The target is a helix-turn-helix transcriptional regulator from Arthrobacter, or possibly one domain of it: MNENETPQKPAAVKVLTRSEVASILGIAPKTLANWHSTGIGPPAMRLHGLVRYDEADFIAWYKACKAAS

The starting binder was a nanobody: QVQLVEYGGGSVQAGGYLRLSCVASGSTSSINIMGWYRQAPGKERELVASIFKLLSPYYADSVKGRFTISRDNAKNTVYLQMNSLKPEDTAVYYCAAFDAAGGPRFYWGQGTQVTVSS

Structure prediction before any mutation:
């Protein structure tokens, strides 16, 4: 849980956990972690040591996967 | 392998409505993301709407408030309700399924023509 800092945009509304992204994609969380380490999955960030995924970045990655069609 | 077949395309006057459906068959148990894309002549195929597990549906800005994507998992079918149609909605509409299980990959239908006359 991020600390309650000075007024900023609420990042928590737009962030997803590894479990949530894995569930959206229909893969195991370990598979998603392996994708991150090999550079093929949605971009991830760390918030206080926890892996998180920005929803807008996830959507952009998903749209970019279409280009390989 | 996943196969997708689109239904419901046709010609309609501006201001009208159409409902597209896409029936998925084959190995569909790992397919959690489906969507609709469209391609007008001379343009790139663009995302219209996607339906996700755990997220609200995504809509392109040009269709927000007019189009609605929905899914019937029991029938392996995704729908696109298109209201208040405009001539710029004229395109071939493709159903898409995104399969992440073996690496990110899209499956595509053959497309259905939607023509909106002024």
């Amino acid at each position: 849980m991020n600390e309650n800092e000075t007024p900023q945009k609420p990042a928590a509304v737009k962030v997803l956990t590894r479990s949530e992204v894995a569930s959206i994609l229909g893969i195991a969380p370990k598979t998603l972690a392996n994708w991150h380490s090999t550079g093929i999955g949605p971009p991830a960030m760390r918030l206080h040591g926890l892996v998180r995924y920005d929803e807008a970045d996830f959507i952009a990655w998903y749209k970019a996967c279409k280009a390989a069609s | 392998q996943v196969q997708l077949v689109e239904y419901g395309g046709g010609s309609v006057q501006a201001g009208g409505y159409l409902r597209l459906s896409c029936v998925a068959s084959g190995s569909t148990s790992s397919i959690n993301i489906m969507g609709w894309y469209r391609q007008a002549p001379g343009k790139e195929r663009e995302l219209v709407a996607s339906i996700f597990k755990l997220l609200s549906p995504y809509y392109a800005d040009s269709v927000k408030g007019r189009f609605t994507i929905s899914r019937d998992n029991a029938k392996n079918t995704v729908y696109l309700q298109m209201n208040s149609l405009k001539p710029e909605d004229t395109a071939v509409y493709y159903c898409a399924a995104f399969d992440a299980a073996g690496g990110p990959r899209f499956y595509w239908g053959q497309g259905t023509q939607v023509t909106v006359s002024s």

The site was mostly helical, with the target's Ile24, Leu25, Trp35, Phe58, Ile59, Trp61 and Tyr62 forming a nonpolar surface beside its Lys63 and Lys66. The nanobody covered it with all three CDR loops and some framework. Residues are numbered sequentially along each chain, with no antibody scheme. Every structure and every effect on binding here was computed, not measured. Each mutant was compared with its parent, the best design up to that point.

The first mutant combined Lys53→Gln in CDR2 with Phe106→Ser in CDR3, and was expected to reduce affinity sharply. Lys53 had only grazed the target's Ser23 and Ile24, whereas Phe106 had rested against its Tyr62, Cys65 and Lys66. The mutant could not be placed reliably on the target. Trading a broad ring for a small polar group is a plausible cause, though the changes were not tested separately.

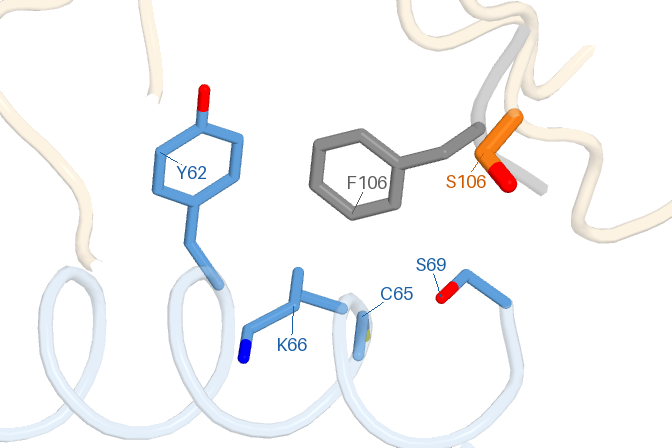
Phe106→Ser overlaid on the parent's pose near Tyr62, Cys65 and Lys66, with the old side chain gray, the new one orange and target residues blue. Dashes in these pictures mark polar contacts in a single prediction; the text counts only contacts that most of the models share.

Asn32→Gly in CDR1, together with Leu54→Ala in CDR2, was expected to lower affinity greatly. Asn32 had hydrogen-bonded to the backbone of the target's Ser23, and Leu54 had lain against its Glu20 and Ile24. No dependable binding geometry emerged. Both changes trimmed side chains along the same stretch of target, and either could have been responsible.

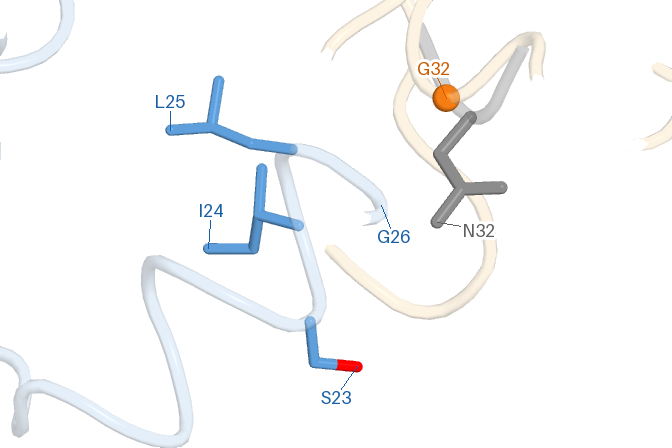
Asn32→Gly overlaid on the parent's pose near the target's Ser23, Ile24 and Leu25.

Pro104→Ala and Phe106→Leu, both in CDR3, were together expected to cost a great deal of affinity. Pro104 had touched the target's Trp35 and Cys65, next to where Phe106 met Tyr62, Cys65 and Lys66. The mutant's placement was uncertain. Both replacements were nonpolar, so the pair may have lacked the size or shape to cover this patch.

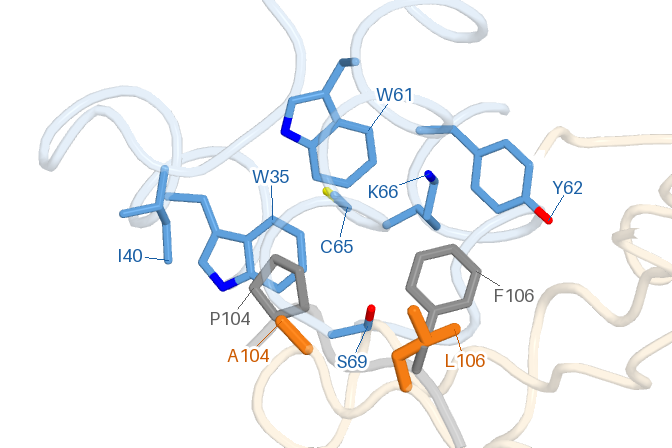
Pro104→Ala and Phe106→Leu overlaid on the parent's pose near the target's Trp35, Tyr62, Cys65 and Lys66.

With Ile33→Thr in CDR1, a large reduction in affinity was expected. Ile33 had nestled against the target's Ile24 and Tyr62, and the mutant had no trustworthy pose. Threonine branches like isoleucine but is shorter and carries a hydroxyl, which suggests that this spot needed a close nonpolar fit.

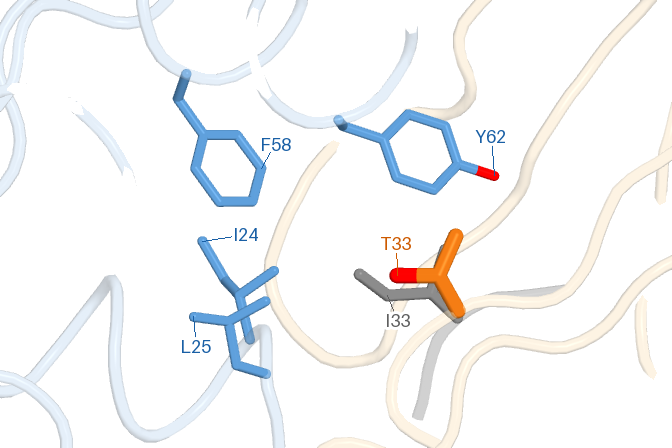
Ile33→Thr overlaid on the parent's pose near the target's Ile24 and Tyr62.

Lys53→Pro was expected to enhance affinity, and this mutant became the parent. Where lysine had merely brushed the target's Ser23 and Ile24, proline settled against Ile24. Its compact nonpolar ring probably suited that neighbor better than a long charged chain, and it may also have stiffened CDR2 in a useful shape.

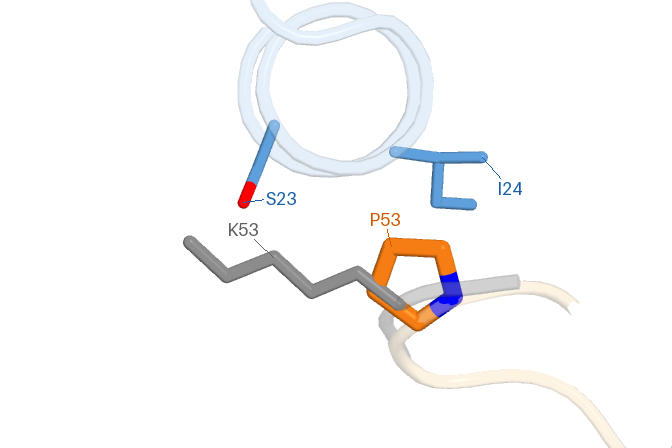
Lys53→Pro beside the target's Ser23 and Ile24.

Pro104→Leu was expected to raise affinity, and it was carried forward alongside Pro53. In the parent, Pro104 touched the target's Trp35 and Trp61, and leucine kept those same partners. The contacts alone therefore did not explain the gain, although leucine's longer, branched side chain may have fitted the tryptophans more snugly.

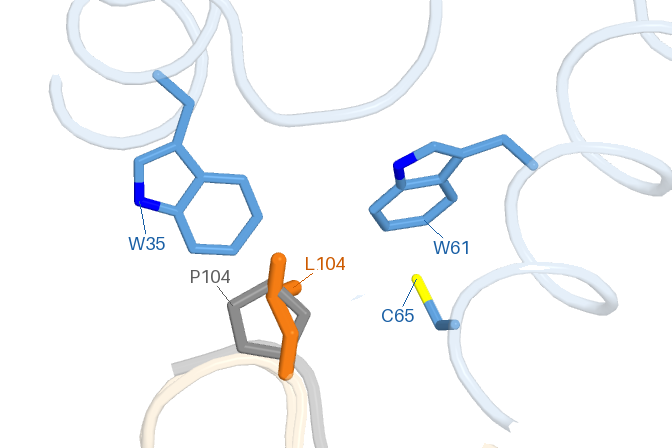
Pro104→Leu beside the target's Trp35, Trp61 and Cys65.

Phe52→Tyr in CDR2 was expected to reduce affinity. Phe52 had sat among the target's Ile24, Phe58, Ile59 and Tyr62. Tyrosine kept the others but lost Tyr62, and the binder's Ser50 lost both its hydrogen bond and its close contact with that residue. The added hydroxyl was probably hard to accommodate in such nonpolar surroundings, disturbing the fit around Tyr62.

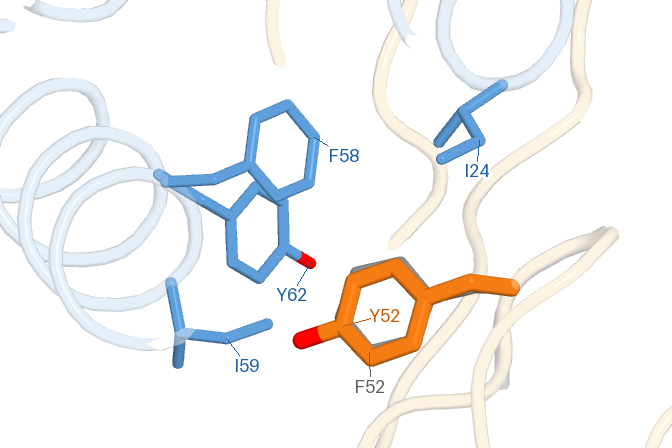
Phe52→Tyr among the target's Ile24, Phe58, Ile59 and Tyr62.

Expected affinity fell steeply with Ile33→Phe. In place of isoleucine's contacts with the target's Ile24 and Tyr62, there was no reliable arrangement of the complex. Phenylalanine is thoroughly nonpolar, so its large, flat ring was presumably the wrong shape for the space.

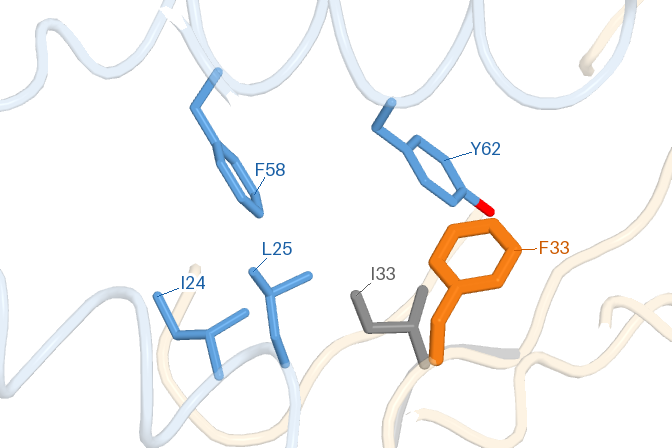
Ile33→Phe overlaid on the parent's pose near the target's Ile24, Phe58 and Tyr62.

Ile33→Asn was expected to reduce affinity heavily. Asparagine stayed against the target's Tyr62 and hydrogen-bonded to it, but let go of Ile24. The binder's Asn32 gained a hydrogen bond to the backbone of Ile24 and a contact with the target's Leu25, while the binder's Phe98 lost Leu25. The new hydrogen bonds apparently could not repay the lost nonpolar fit, perhaps because polar groups must give up water to form them.

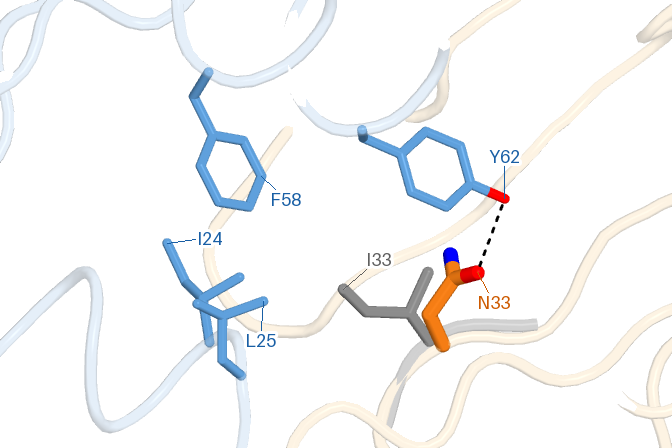
Ile33→Asn near the target's Ile24, Leu25 and Tyr62.

For Ile33→Leu, the expectation was a severe loss of affinity. The parent's contacts with the target's Ile24 and Tyr62 gave way to an uncertain pose. Leucine matches isoleucine in size and greasiness but branches one carbon farther out. Taken with the other replacements, this suggested that position 33 needed isoleucine's particular shape as well as its chemistry.

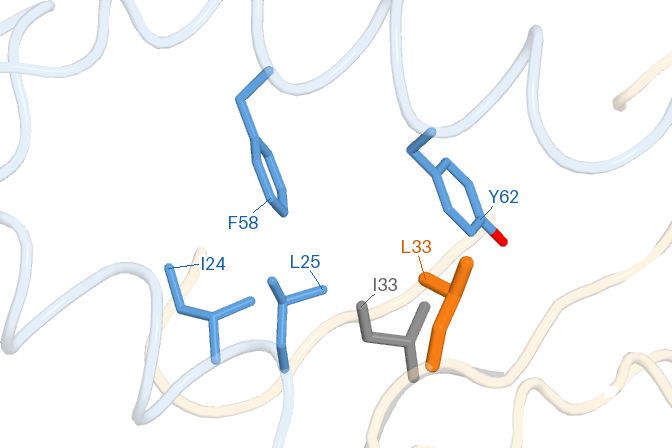
Ile33→Leu overlaid on the parent's pose near the target's Ile24 and Tyr62.

Leu55→Pro in CDR2 was expected to weaken affinity considerably. The binder's Leu55 had reached the target's Leu16, Ile24, Glu55 and Phe58, while proline made no lasting contact. The binder's Ser50 and Phe52 also lost their close fit with the target's Tyr62, though framework Leu47 gained one. Proline probably lacked the reach needed here, and its constrained backbone may have distorted the loop.

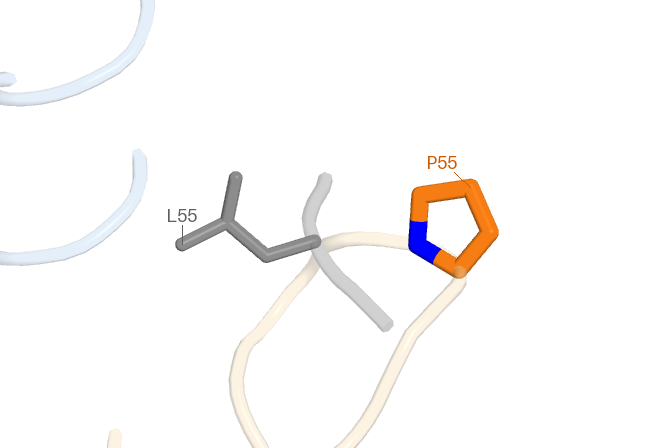
Leu55→Pro with the parent laid onto the mutant's pose, where no target residue is close enough to be drawn.

Leu54→Met was expected to leave affinity essentially unchanged, so the parent kept its leucine. Methionine preserved the contacts with the target's Glu20 and Ile24, and its backbone added a hydrogen bond to the target's Lys14, without evident benefit. A flexible nonpolar chain of similar size seemed to do the same job.

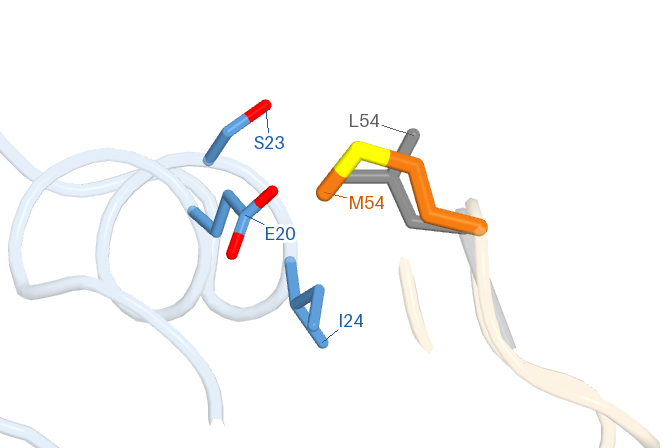
Leu54→Met beside the target's Glu20, Ser23 and Ile24.

Pairing Phe98→Leu with Leu104→Phe in CDR3 was expected to cut affinity sharply. Phe98 had spanned the target's Leu25, Trp61, Tyr62 and Cys65, but leucine retained only Tyr62. Phe104 kept the target's Trp35 and Trp61 and added Cys65, while the binder's Ile33 picked up Leu25 and its Leu47 picked up Tyr62. Lost coverage at 98, extra bulk at 104, or both could account for the result.

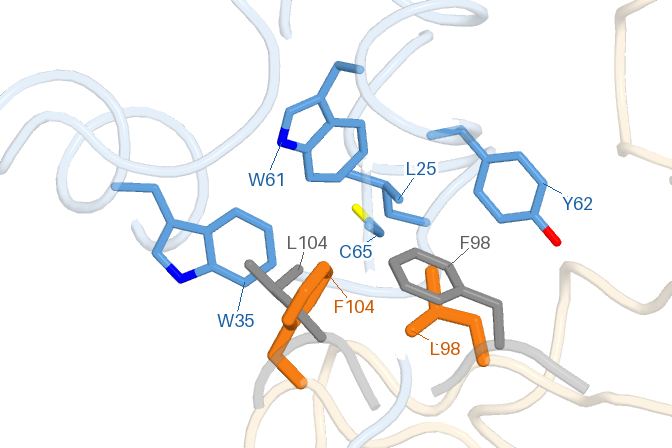
Phe98→Leu and Leu104→Phe among the target's Leu25, Trp35, Trp61, Tyr62 and Cys65.

Leu104→Tyr was expected to bring a large drop in affinity. Tyrosine kept leucine's contacts with the target's Trp35 and Trp61, added Cys65 and hydrogen-bonded to the backbone of the target's Gly41. These richer contacts did not explain the loss. An aromatic ring may simply have been too bulky or rigid here, a reading that also fits the mutant carrying Phe104.

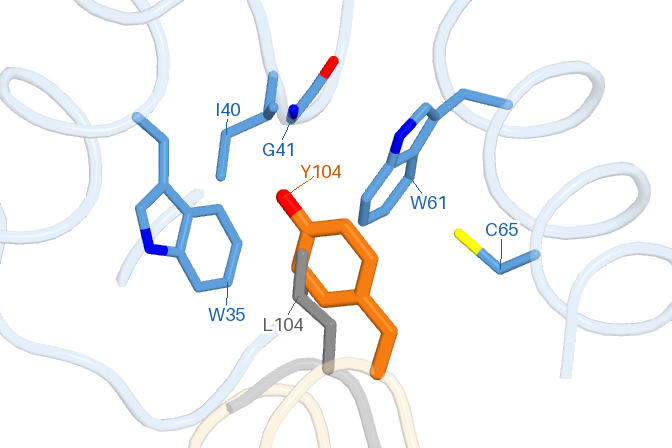
Leu104→Tyr near the target's Trp35, Gly41, Trp61 and Cys65.

Leu54→Asn was expected to reduce affinity greatly. Leucine had leaned on the target's Glu20 and Ile24, whereas the mutant found no convincing position. Asparagine is roughly leucine's shape but polar. Since methionine had been tolerated, position 54 seemed to need a sizeable nonpolar side chain against Ile24.

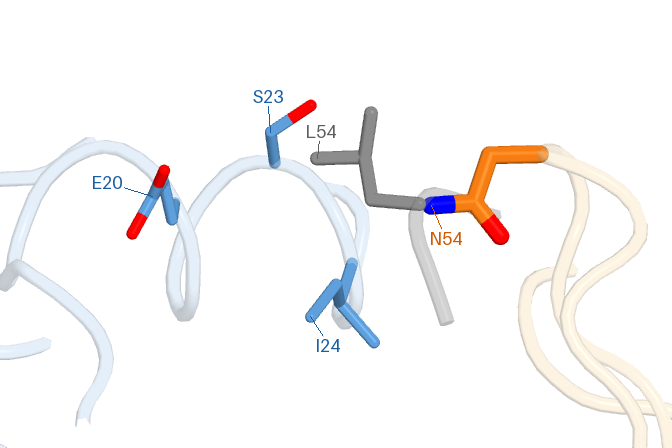
Leu54→Asn overlaid on the parent's pose near the target's Glu20 and Ile24.

Thr28→Ile in CDR1, combined with Leu55→Ile in CDR2, was expected to enhance affinity, and both changes were kept. Position 28 had no persistent target contact before or after, and Ile55 met the same target residues as leucine had: Leu16, Ile24, Glu55 and Phe58. A subtly better fit at 55 or an indirect effect on CDR1 was possible, but the contacts did not distinguish them, and neither change was tested alone.

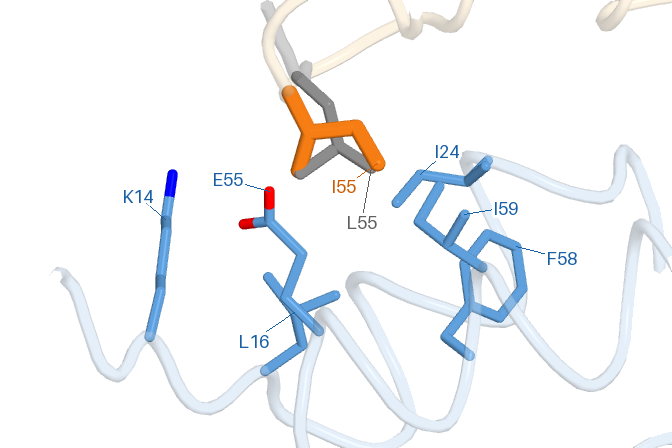
Leu55→Ile among the target's Leu16, Ile24, Glu55 and Phe58.

That mutant was the best design overall, carrying Thr28→Ile, Lys53→Pro, Leu55→Ile and Pro104→Leu. Its interface was modelled with confidence, and its expected affinity was far above that of the starting nanobody.

Its sequence was: QVQLVEYGGGSVQAGGYLRLSCVASGSISSINIMGWYRQAPGKERELVASIFPLISPYYADSVKGRFTISRDNAKNTVYLQMNSLKPEDTAVYYCAAFDAAGGLRFYWGQGTQVTVSS

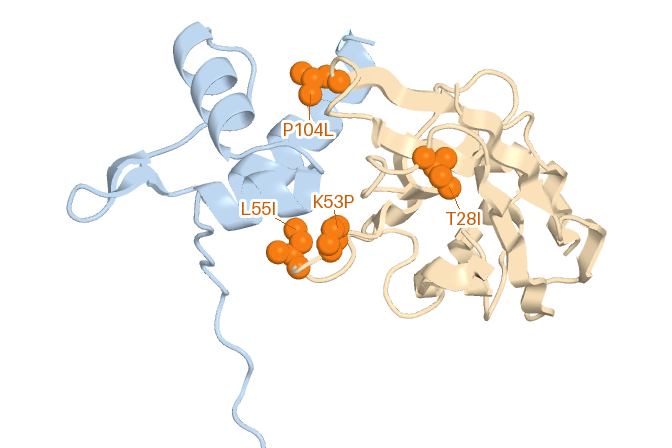
The whole final complex, with the target pale blue, the binder pale orange and side chains that differ from the start as orange spheres.

For this target, the predictions favor closely fitted nonpolar side chains around its Ile24, Tyr62 and paired tryptophans. On the binder, that means isoleucine specifically at 33, phenylalanine at 52, proline at 53, leucine or methionine at 54, isoleucine or leucine at 55, and leucine at 104. Phe98 and Phe106 also look worth keeping for their broad coverage of the target's Tyr62 and Cys65, though they were only changed in pairs. The best design retained hydrogen bonds from the binder's Asn32, Ser50 and Tyr58 to the target's Ser23 backbone, Tyr62 and Lys63, respectively.

The predictions argue against polar replacements at binder positions 33, 52 and 54, proline at 55, and aromatic bulk at 33 or 104. They also caution against valuing an added hydrogen bond for its own sake: the mutants that gained one were expected to bind no better than their parent, and sometimes far worse.